Client: What are we starting from, and how does it sit?

Consultant: A 114-residue nanobody against a WxL domain-containing protein from Bacteroidia, or possibly one domain of it. Every structure and binding outcome here is computed rather than measured.

Client: The target sequence is: MSENTERTLRKAFFAYLILMFSFSAHAQVMNTQVKTIFANFNTTLLLNIDNSAVEFEFNTFEDYHNGVGSHNGDYYSEGSIAATTNWELSFMAAEPFLHDDGVTTMPLDNLGVTVKWTGYNKVKNRAKNQAKALESSEVTLIEQQGNKSNAGDETANSFILYWQLGTGDGNMNSQSIFDQDLKKGSYSTSVEFIVSEAL

The starting binder, numbered sequentially rather than by an antibody scheme, is: QVQLQESGGGLVQAGGSLRLSCAASGSVTSIDAMGWYRQAPGKQREFVAISLPKGAVYAGSVKGRFTISRDNAKNTVYLQMNSLEPEDTAVYYCNVDTGDTEYWGQGTQVTVSA

Modelled complex:
Amino acid sequence: MSENTERTLRKAFFAYLILMFSFSAHAQVMNTQVKTIFANFNTTLLLNIDNSAVEFEFNTFEDYHNGVGSHNGDYYSEGSIAATTNWELSFMAAEPFLHDDGVTTMPLDNLGVTVKWTGYNKVKNRAKNQAKALESSEVTLIEQQGNKSNAGDETANSFILYWQLGTGDGNMNSQSIFDQDLKKGSYSTSVEFIVSEAL
Amino acid sequence: QVQLQESGGGLVQAGGSLRLSCAASGSVTSIDAMGWYRQAPGKQREFVAISLPKGAVYAGSVKGRFTISRDNAKNTVYLQMNSLEPEDTAVYYCNVDTGDTEYWGQGTQVTVSA
Repeated sequence: MSENTERTLRKAFFAYLILMFSFSAHAQVMNTQVKTIFANFNTTLLLNIDNSAVEFEFNTFEDYHNGVGSHNGDYYSEGSIAATTNWELSFMAAEPFLHDDGVTTMPLDNLGVTVKWTGYNKVKNRAKNQAKALESSEVTLIEQQGNKSNAGDETANSFILYWQLGTGDGNMNSQSIFDQDLKKGSYSTSVEFIVSEAL
Repeated sequence: QVQLQESGGGLVQAGGSLRLSCAASGSVTSIDAMGWYRQAPGKQREFVAISLPKGAVYAGSVKGRFTISRDNAKNTVYLQMNSLEPEDTAVYYCNVDTGDTEYWGQGTQVTVSA
């Protein structure tokens, strides 16, 4: 099913030019044809985020006590938003943070992100100074700043996501990975990033 | 406080190269990231490149032509600009991010003639 076929019934803007005239008692000889022109301006939101997996290795006592990652650190993903309208960006867990055993989980809020805005648009960056923890429901990262437009291309709306695990930054889990006494092995989760039209 | 000293700008013909430098001084132990932005007359400031511990991030328009590098002992970031085009003409600003605060250089003019 293509969303292109539904655009005329949604926020589509119809523009047609109808040329009408009438002949009076002193009529001119004229031949007139009318064409209806439709211009459909539809919302387009394109989110691009680096598809590479982010992999944390906990190898030292310092890693377990302090966590891994930081703003401007080694664990990052590049992203951009091309949008014809104002937008918001959020993220959420698509699944539990699951151990290899298929049943053990760790708290989602062990993972967090900060955002460095590199685009030239003005935005409200909710994750600029302190991390936003991953949750099972949407967490807003970037939104419109006041009434300023944030529509634009990828140059206008570029950013870097910085990942952290177990650091306790911002609203992340304040308990260290060490103190959580988690089952050893590999844990994984999937993260959804959602761009939505703003008013 | 962090102070930034930029150098290396100038006039070059299309296809030429320039190397920009930005030395940071003051509270340099708090510096997390160093990078470059540029602003052409009548245009918005745009991101060029940022140097991170593991590597670098580049704007799409400069990938493959520009290389950012960093000398942590000198707290200096460099931007090697090759295959310059007239569209690269701009004031280039050094940017330093301490996590809490961003610092900006005074800017250095790069002009690429056809």

Consultant: The binder's CDR1 rests Asp32 and Ala33 against target Asn72. In CDR2, Leu52 and Val57 cover a patch including target Tyr76, Ile160 and Tyr162, while Lys54 meets target Asp74. In CDR3, Asp97 and Glu102 form salt bridges with target Lys116. The framework adds packing and a salt bridge from Lys63 to target Glu78.

Client: My colleague expects K54H to bind more poorly than the starting design. Is that so?

Consultant: Yes, predicted binding falls. Binder Lys54 lies against target Asp74 and hydrogen-bonds to it through the backbone. Histidine is shorter and mostly neutral, so it may lose some electrostatic attraction, but no reliable pose emerges to check that.

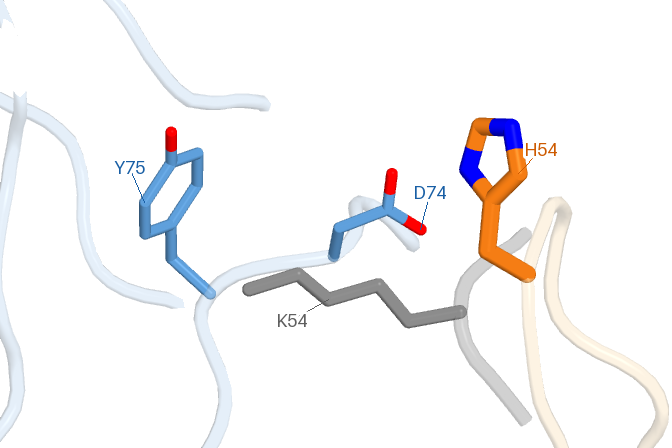
K54H near target Asp74 and Tyr75, with the old side chain gray, the new one orange and target residues blue. Throughout, dashed lines are the polar contacts of just the one model drawn; the discussion ignores those that don't recur across predictions.

Client: Is binding preserved, improved or reduced with A33Q, L52V, V57Y and D97V?

Consultant: Greatly reduced, in the prediction. The binder shortens residue 52 and enlarges residue 57, both against target Tyr76, lengthens residue 33 beside target Asn72, and gives up Asp97's salt bridge. With the placement uncertain, I cannot blame any one mutation.

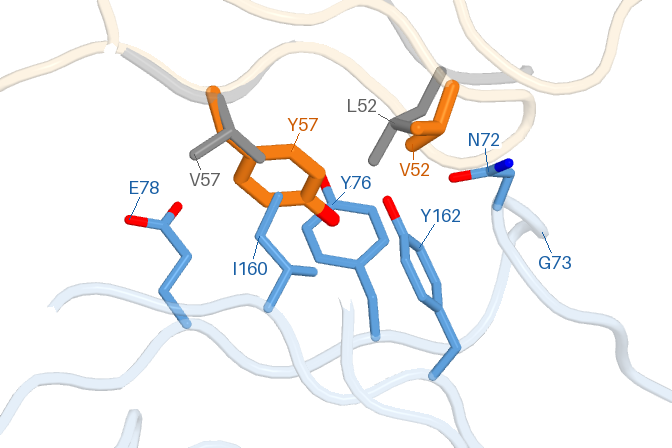
V57Y and L52V laid onto the earlier pose, near target Tyr76, Glu78, Ile160 and Tyr162.

Client: How does A33D alone compare with the working design?

Consultant: It is predicted to bind far worse. Binder Ala33 fits a methyl group against target Asn72. A carboxylate there needs polar partners to repay the cost of shedding water, and may not find them in this setting. There is no dependable pose to say.

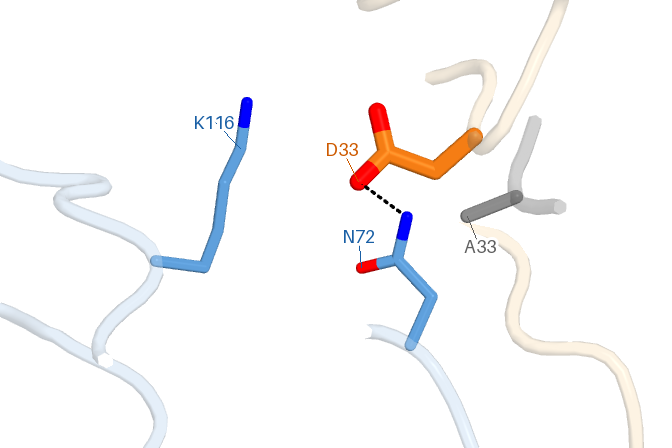
A33D beside target Asn72 and Lys116.

Client: Give me a call on A33G, K54R, D100A and E102D: keep, cut or indifferent?

Consultant: Cut; modelled binding worsens. The binder loses the methyl against target Asn72 and shortens the acid that reaches target Lys116. Arg54 keeps a positive charge, and binder Asp100 only grazes target Asn129. No clear pose separates these effects.

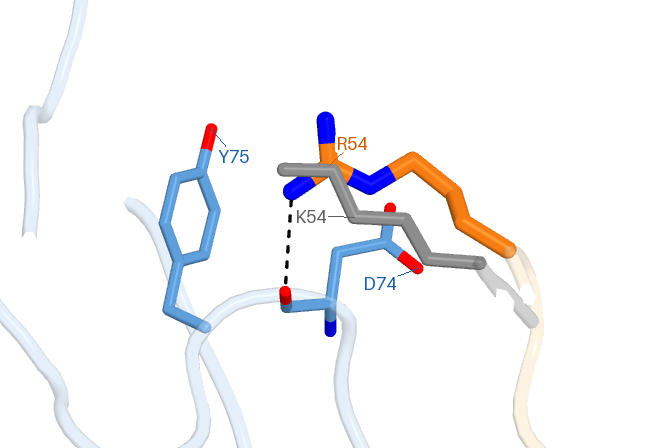
K54R beside target Asp74 and Tyr75.

Client: What is the impact of L52M on binding strength?

Consultant: Predicted strength increases, so this becomes the working design. Binder Met52 keeps leucine's contacts with target Asn72, Tyr76 and Tyr162 and also reaches Gly73. Nearby, binder Pro53 now lies against target Asp74, and the backbones of binder Gly55 and Ala56 hydrogen-bond to target Asp74 and Tyr76 respectively. I infer that the flexible, unbranched side chain lets CDR2 settle closer.

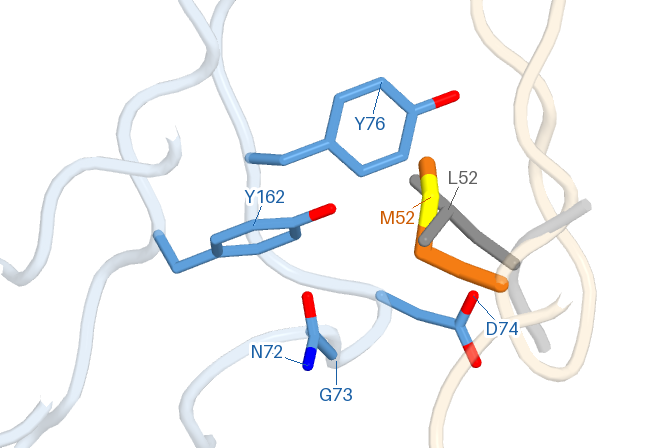
L52M among target Asn72, Gly73, Asp74, Tyr76 and Tyr162.

Client: Can K54Y, G55V, V57L and D97Q be regarded as beneficial?

Consultant: No, together they are predicted to be very detrimental. Binder Gly55 bonds to target Asp74 through its backbone, and valine might restrict that geometry. Residues 54 and 57 also grow, and residue 97 loses its charge. Without a settled pose, the cause stays open.

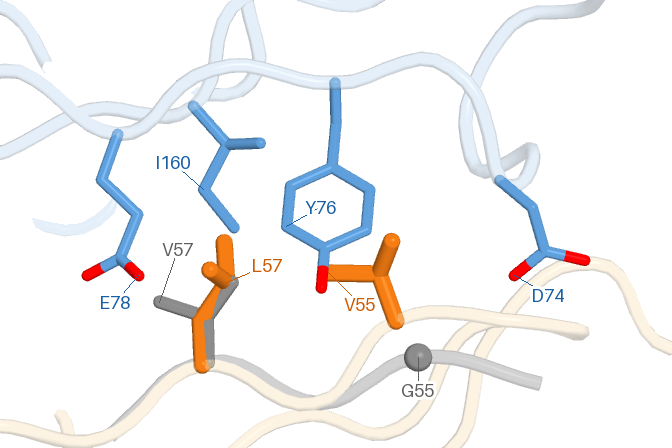
V57L and G55V laid onto the earlier pose, near target Asp74, Tyr76, Glu78 and Ile160.

Client: My colleague thinks A33D weakens the working design that carries Met52. Do you agree?

Consultant: Yes, predicted binding drops sharply, again with no trustworthy pose. Methionine at binder position 52 is apparently not enough to accommodate an acid in place of the alanine against target Asn72.

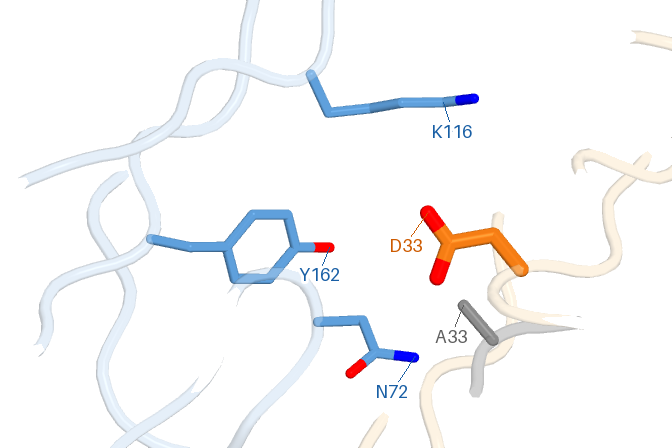
A33D near target Asn72, Lys116 and Tyr162.

Client: Do A56H, D97I, G99R and E102Q preserve, improve or reduce binding?

Consultant: They greatly reduce predicted binding. Both binder acids paired with target Lys116 disappear, and an arginine enters the same loop, which could make CDR3 less welcoming to that lysine. Binder residue 56 also grows beside target Tyr76. The pose is unresolved, so this is conjecture.

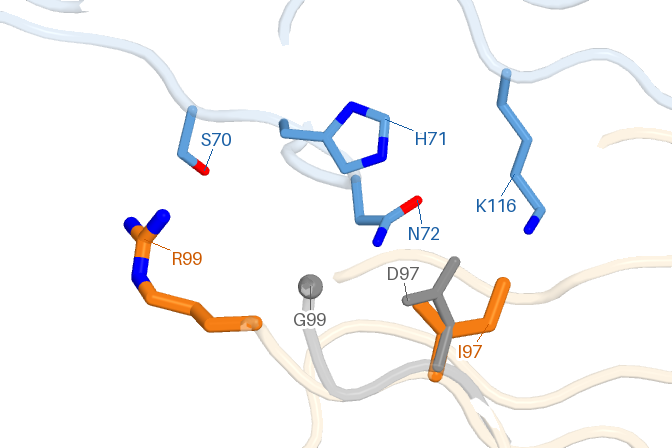
D97I and G99R laid onto the earlier pose, near target His71, Asn72 and Lys116.

Client: After I50L, P53D, A56V and G99L, how does the binder compare with the working design?

Consultant: Its predicted binding is far worse. Binder Pro53 rests on target Asp74, so aspartate there could bring like charges together. The other mutations reshape the packing on target Lys116 and add bulk near target Tyr76 and His71. No convincing pose shows which matters.

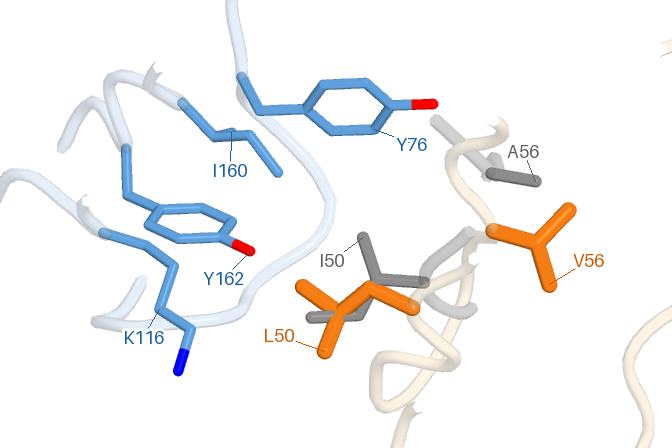
I50L and A56V near target Tyr76, Lys116, Ile160 and Tyr162.

Client: Keep, cut or indifferent on D97Y?

Consultant: Cut; predicted binding worsens. Binder Asp97 has a hydrogen bond to target Asn72 and a salt bridge to Lys116, whereas tyrosine lies against the first and hydrogen-bonds to the second. Elsewhere, binder Gly55 and Ala56 lose their backbone bonds, and binder Asp100 approaches the like-charged target Asp169. Those costs seem to outweigh new contacts with target Ser70 and His71.

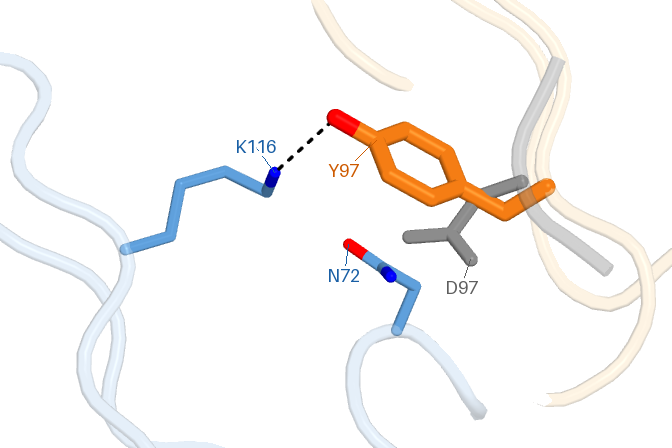
D97Y beside target Asn72 and Lys116, with the old binder laid onto the new pose.

Client: What do A33L, I50L, P53Y and G99T do to binding strength?

Consultant: Predicted strength decreases greatly. Binder Leu33 extends to target Lys116, Leu50 keeps its contact there, and Thr99 gains a backbone bond to target Asn129. However, binder Tyr53 no longer rests on target Asp74, and binder Lys54 and Gly55 lose their backbone bonds to it. Added contacts elsewhere apparently cannot make up for a loosened CDR2.

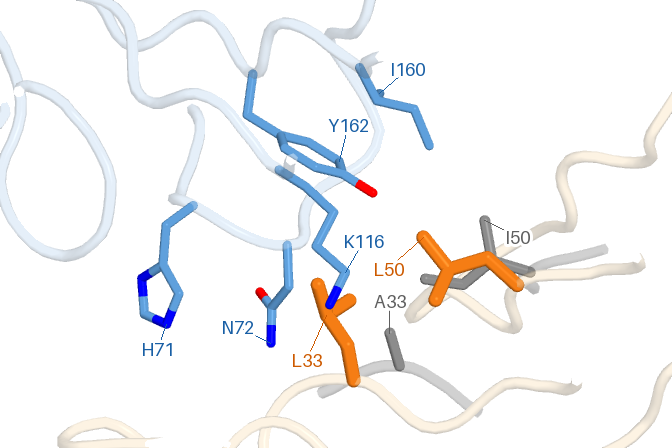
I50L and A33L near target Asn72, Lys116, Ile160 and Tyr162.

Client: Does D97N count as beneficial for engaging the target?

Consultant: No, it is predicted to be very harmful. Asparagine keeps roughly the shape of binder Asp97 but cannot form its salt bridge with target Lys116. Removing the charge with nothing in return may be the problem, though no firm pose confirms it.

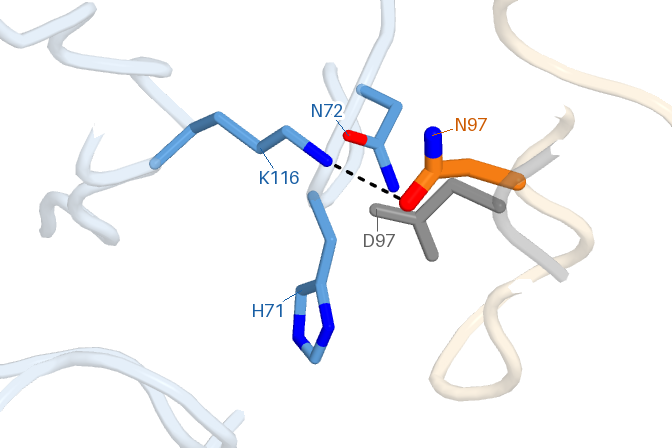
D97N beside target His71, Asn72 and Lys116.

Client: Is my colleague justified in expecting poorer binding from A33G, M52L, K54R and T101E?

Consultant: Yes, far poorer by prediction, with no reliable pose. Restoring binder Leu52 undoes a favorable mutation, which plausibly contributes. The binder also loses its methyl against target Asn72, changes the side chain on target Asp74, and adds an acid at 101, which has no stable target contact.

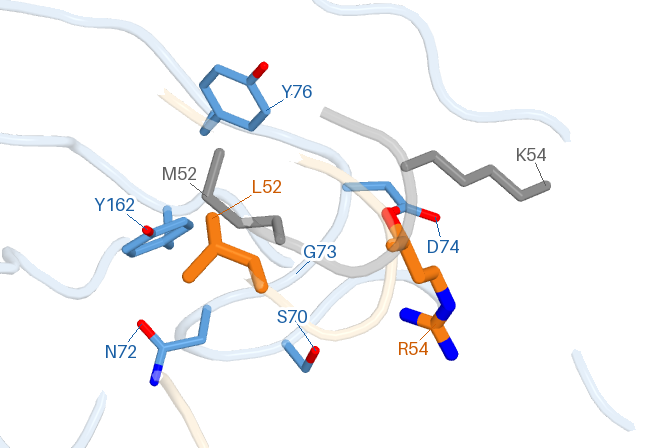
M52L and K54R near target Asn72, Gly73, Asp74, Tyr76 and Tyr162.

Client: With D97P, is binding preserved, improved or reduced?

Consultant: Sharply reduced, as modelled. Proline cannot reproduce binder Asp97's side-chain bonds to target Asn72 and Lys116, and its ring may distort CDR3. The placement is too uncertain to distinguish those explanations.

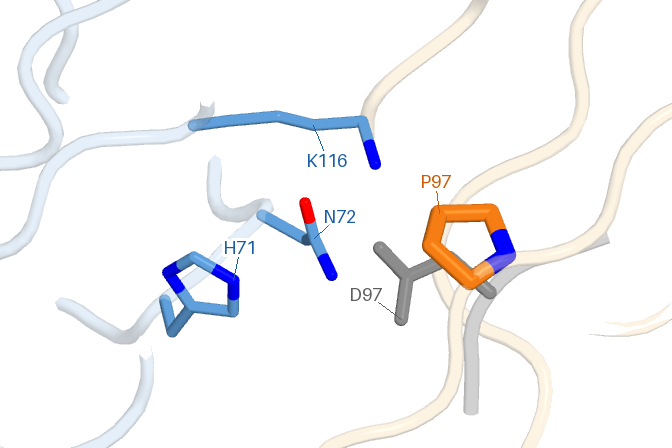
D97P laid onto the earlier pose, near target His71, Asn72 and Lys116.

Client: How does a design with I31N, A33D, K54H and D97Y compare with the working design?

Consultant: It is predicted to bind far better and becomes the working design. Binder Asp33 still touches target Asn72 and adds hydrogen bonds to the Gly73 backbone and Tyr162. Binder His54 keeps the backbone bond to target Asp74 and adds a side-chain bond, although Gly55 loses its own. Binder Tyr97 trades the salt bridge for packing against target Asn72, Lys116 and Tyr162, plus a backbone bond to Asn72. Binder Asn31 only brushes that target loop.

A33D, K54H and D97Y each lower predicted binding alone, so context seems decisive. Perhaps removing the acid at 97 makes one at 33 easier to accommodate, but no single mutation can take the credit.

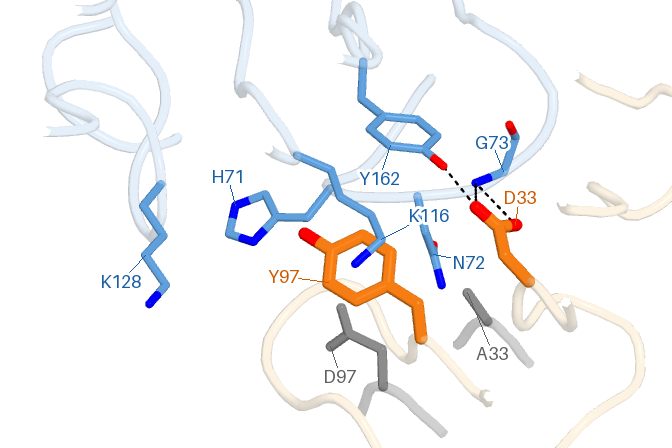
D97Y and A33D among target Asn72, Gly73, Lys116 and Tyr162.

Client: What is your call on D33T: keep, cut or indifferent?

Consultant: Cut; predicted binding worsens greatly. Threonine is neutral and branched, and probably cannot bridge target Gly73 and Tyr162 as binder Asp33 does. Although no clear pose emerges, this single mutation suggests the working design now depends on that aspartate.

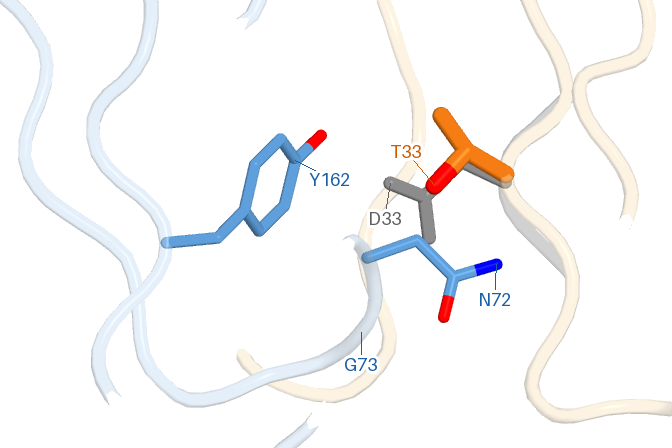
D33T laid onto the earlier pose, near target Asn72, Gly73 and Tyr162.

Client: What impact do D33G, M52L, H54R and A56T have?

Consultant: Predicted binding strength falls steeply. The binder loses Asp33's carboxylate, replaces the methionine spread over target Tyr76, Ile160 and Tyr162, and swaps the histidine bonded to target Asp74. It also adds branching at 56. Lacking a dependable pose, I cannot apportion the loss.

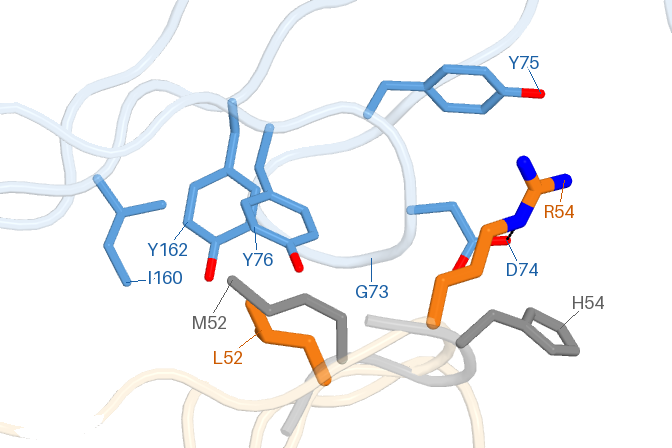
M52L and H54R near target Asp74, Tyr76, Ile160 and Tyr162.

Client: Would you regard A56V, V57W, D100W and E102Q as beneficial?

Consultant: No, the prediction is strongly unfavorable. Tryptophan may be too large for binder Val57's place against target Tyr76, Glu78 and Ile160. The binder also gives up the aspartate bonded to target His71 and Glu102's salt bridge. With the pose in doubt, these remain possibilities.

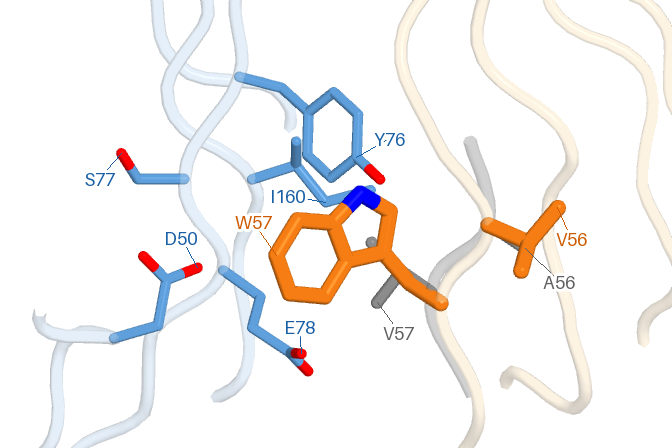
V57W and A56V laid onto the earlier pose, near target Tyr76, Glu78 and Ile160.

Client: Which design is best overall?

Consultant: The one carrying I31N, A33D, L52M, K54H and D97Y. Its predicted binding is far better than the start's, with moderate confidence in the interface.

Its sequence is: QVQLQESGGGLVQAGGSLRLSCAASGSVTSNDDMGWYRQAPGKQREFVAISMPHGAVYAGSVKGRFTISRDNAKNTVYLQMNSLEPEDTAVYYCNVYTGDTEYWGQGTQVTVSA

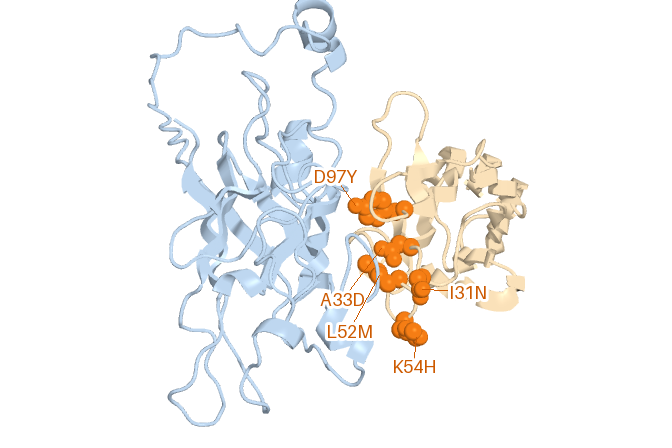
The whole final complex, with the target pale blue, the binder pale orange and the changed side chains as orange spheres.

Client: So what does this target want from a binder?

Consultant: The predictions favor a close fit around the target loop from His71 to Asp74 and the neighboring strands. At binder position 52, they prefer flexible methionine to leucine over target Tyr76, Ile160 and Tyr162. They favor Asp33 as a hydrogen-bond acceptor, His54 as a partner for target Asp74, and aromatic Tyr97 against target Asn72 and Lys116, but only as a set, which also includes Asn31.

Around that core, the best design retains binder Pro53, small Ala56 and Val57, CDR3 hydrogen bonds to target His71 and Asn72, framework packing from Gln44 and Phe47, and salt bridges from Lys63 and Glu102.

The predictions discourage replacing Asp97 in isolation, or replacing Asp33 once the set is in place. Designs that enlarge binder positions 55 to 57 or alter Pro53 or Glu102 also fare poorly, though always alongside other mutations, so those warnings are less certain.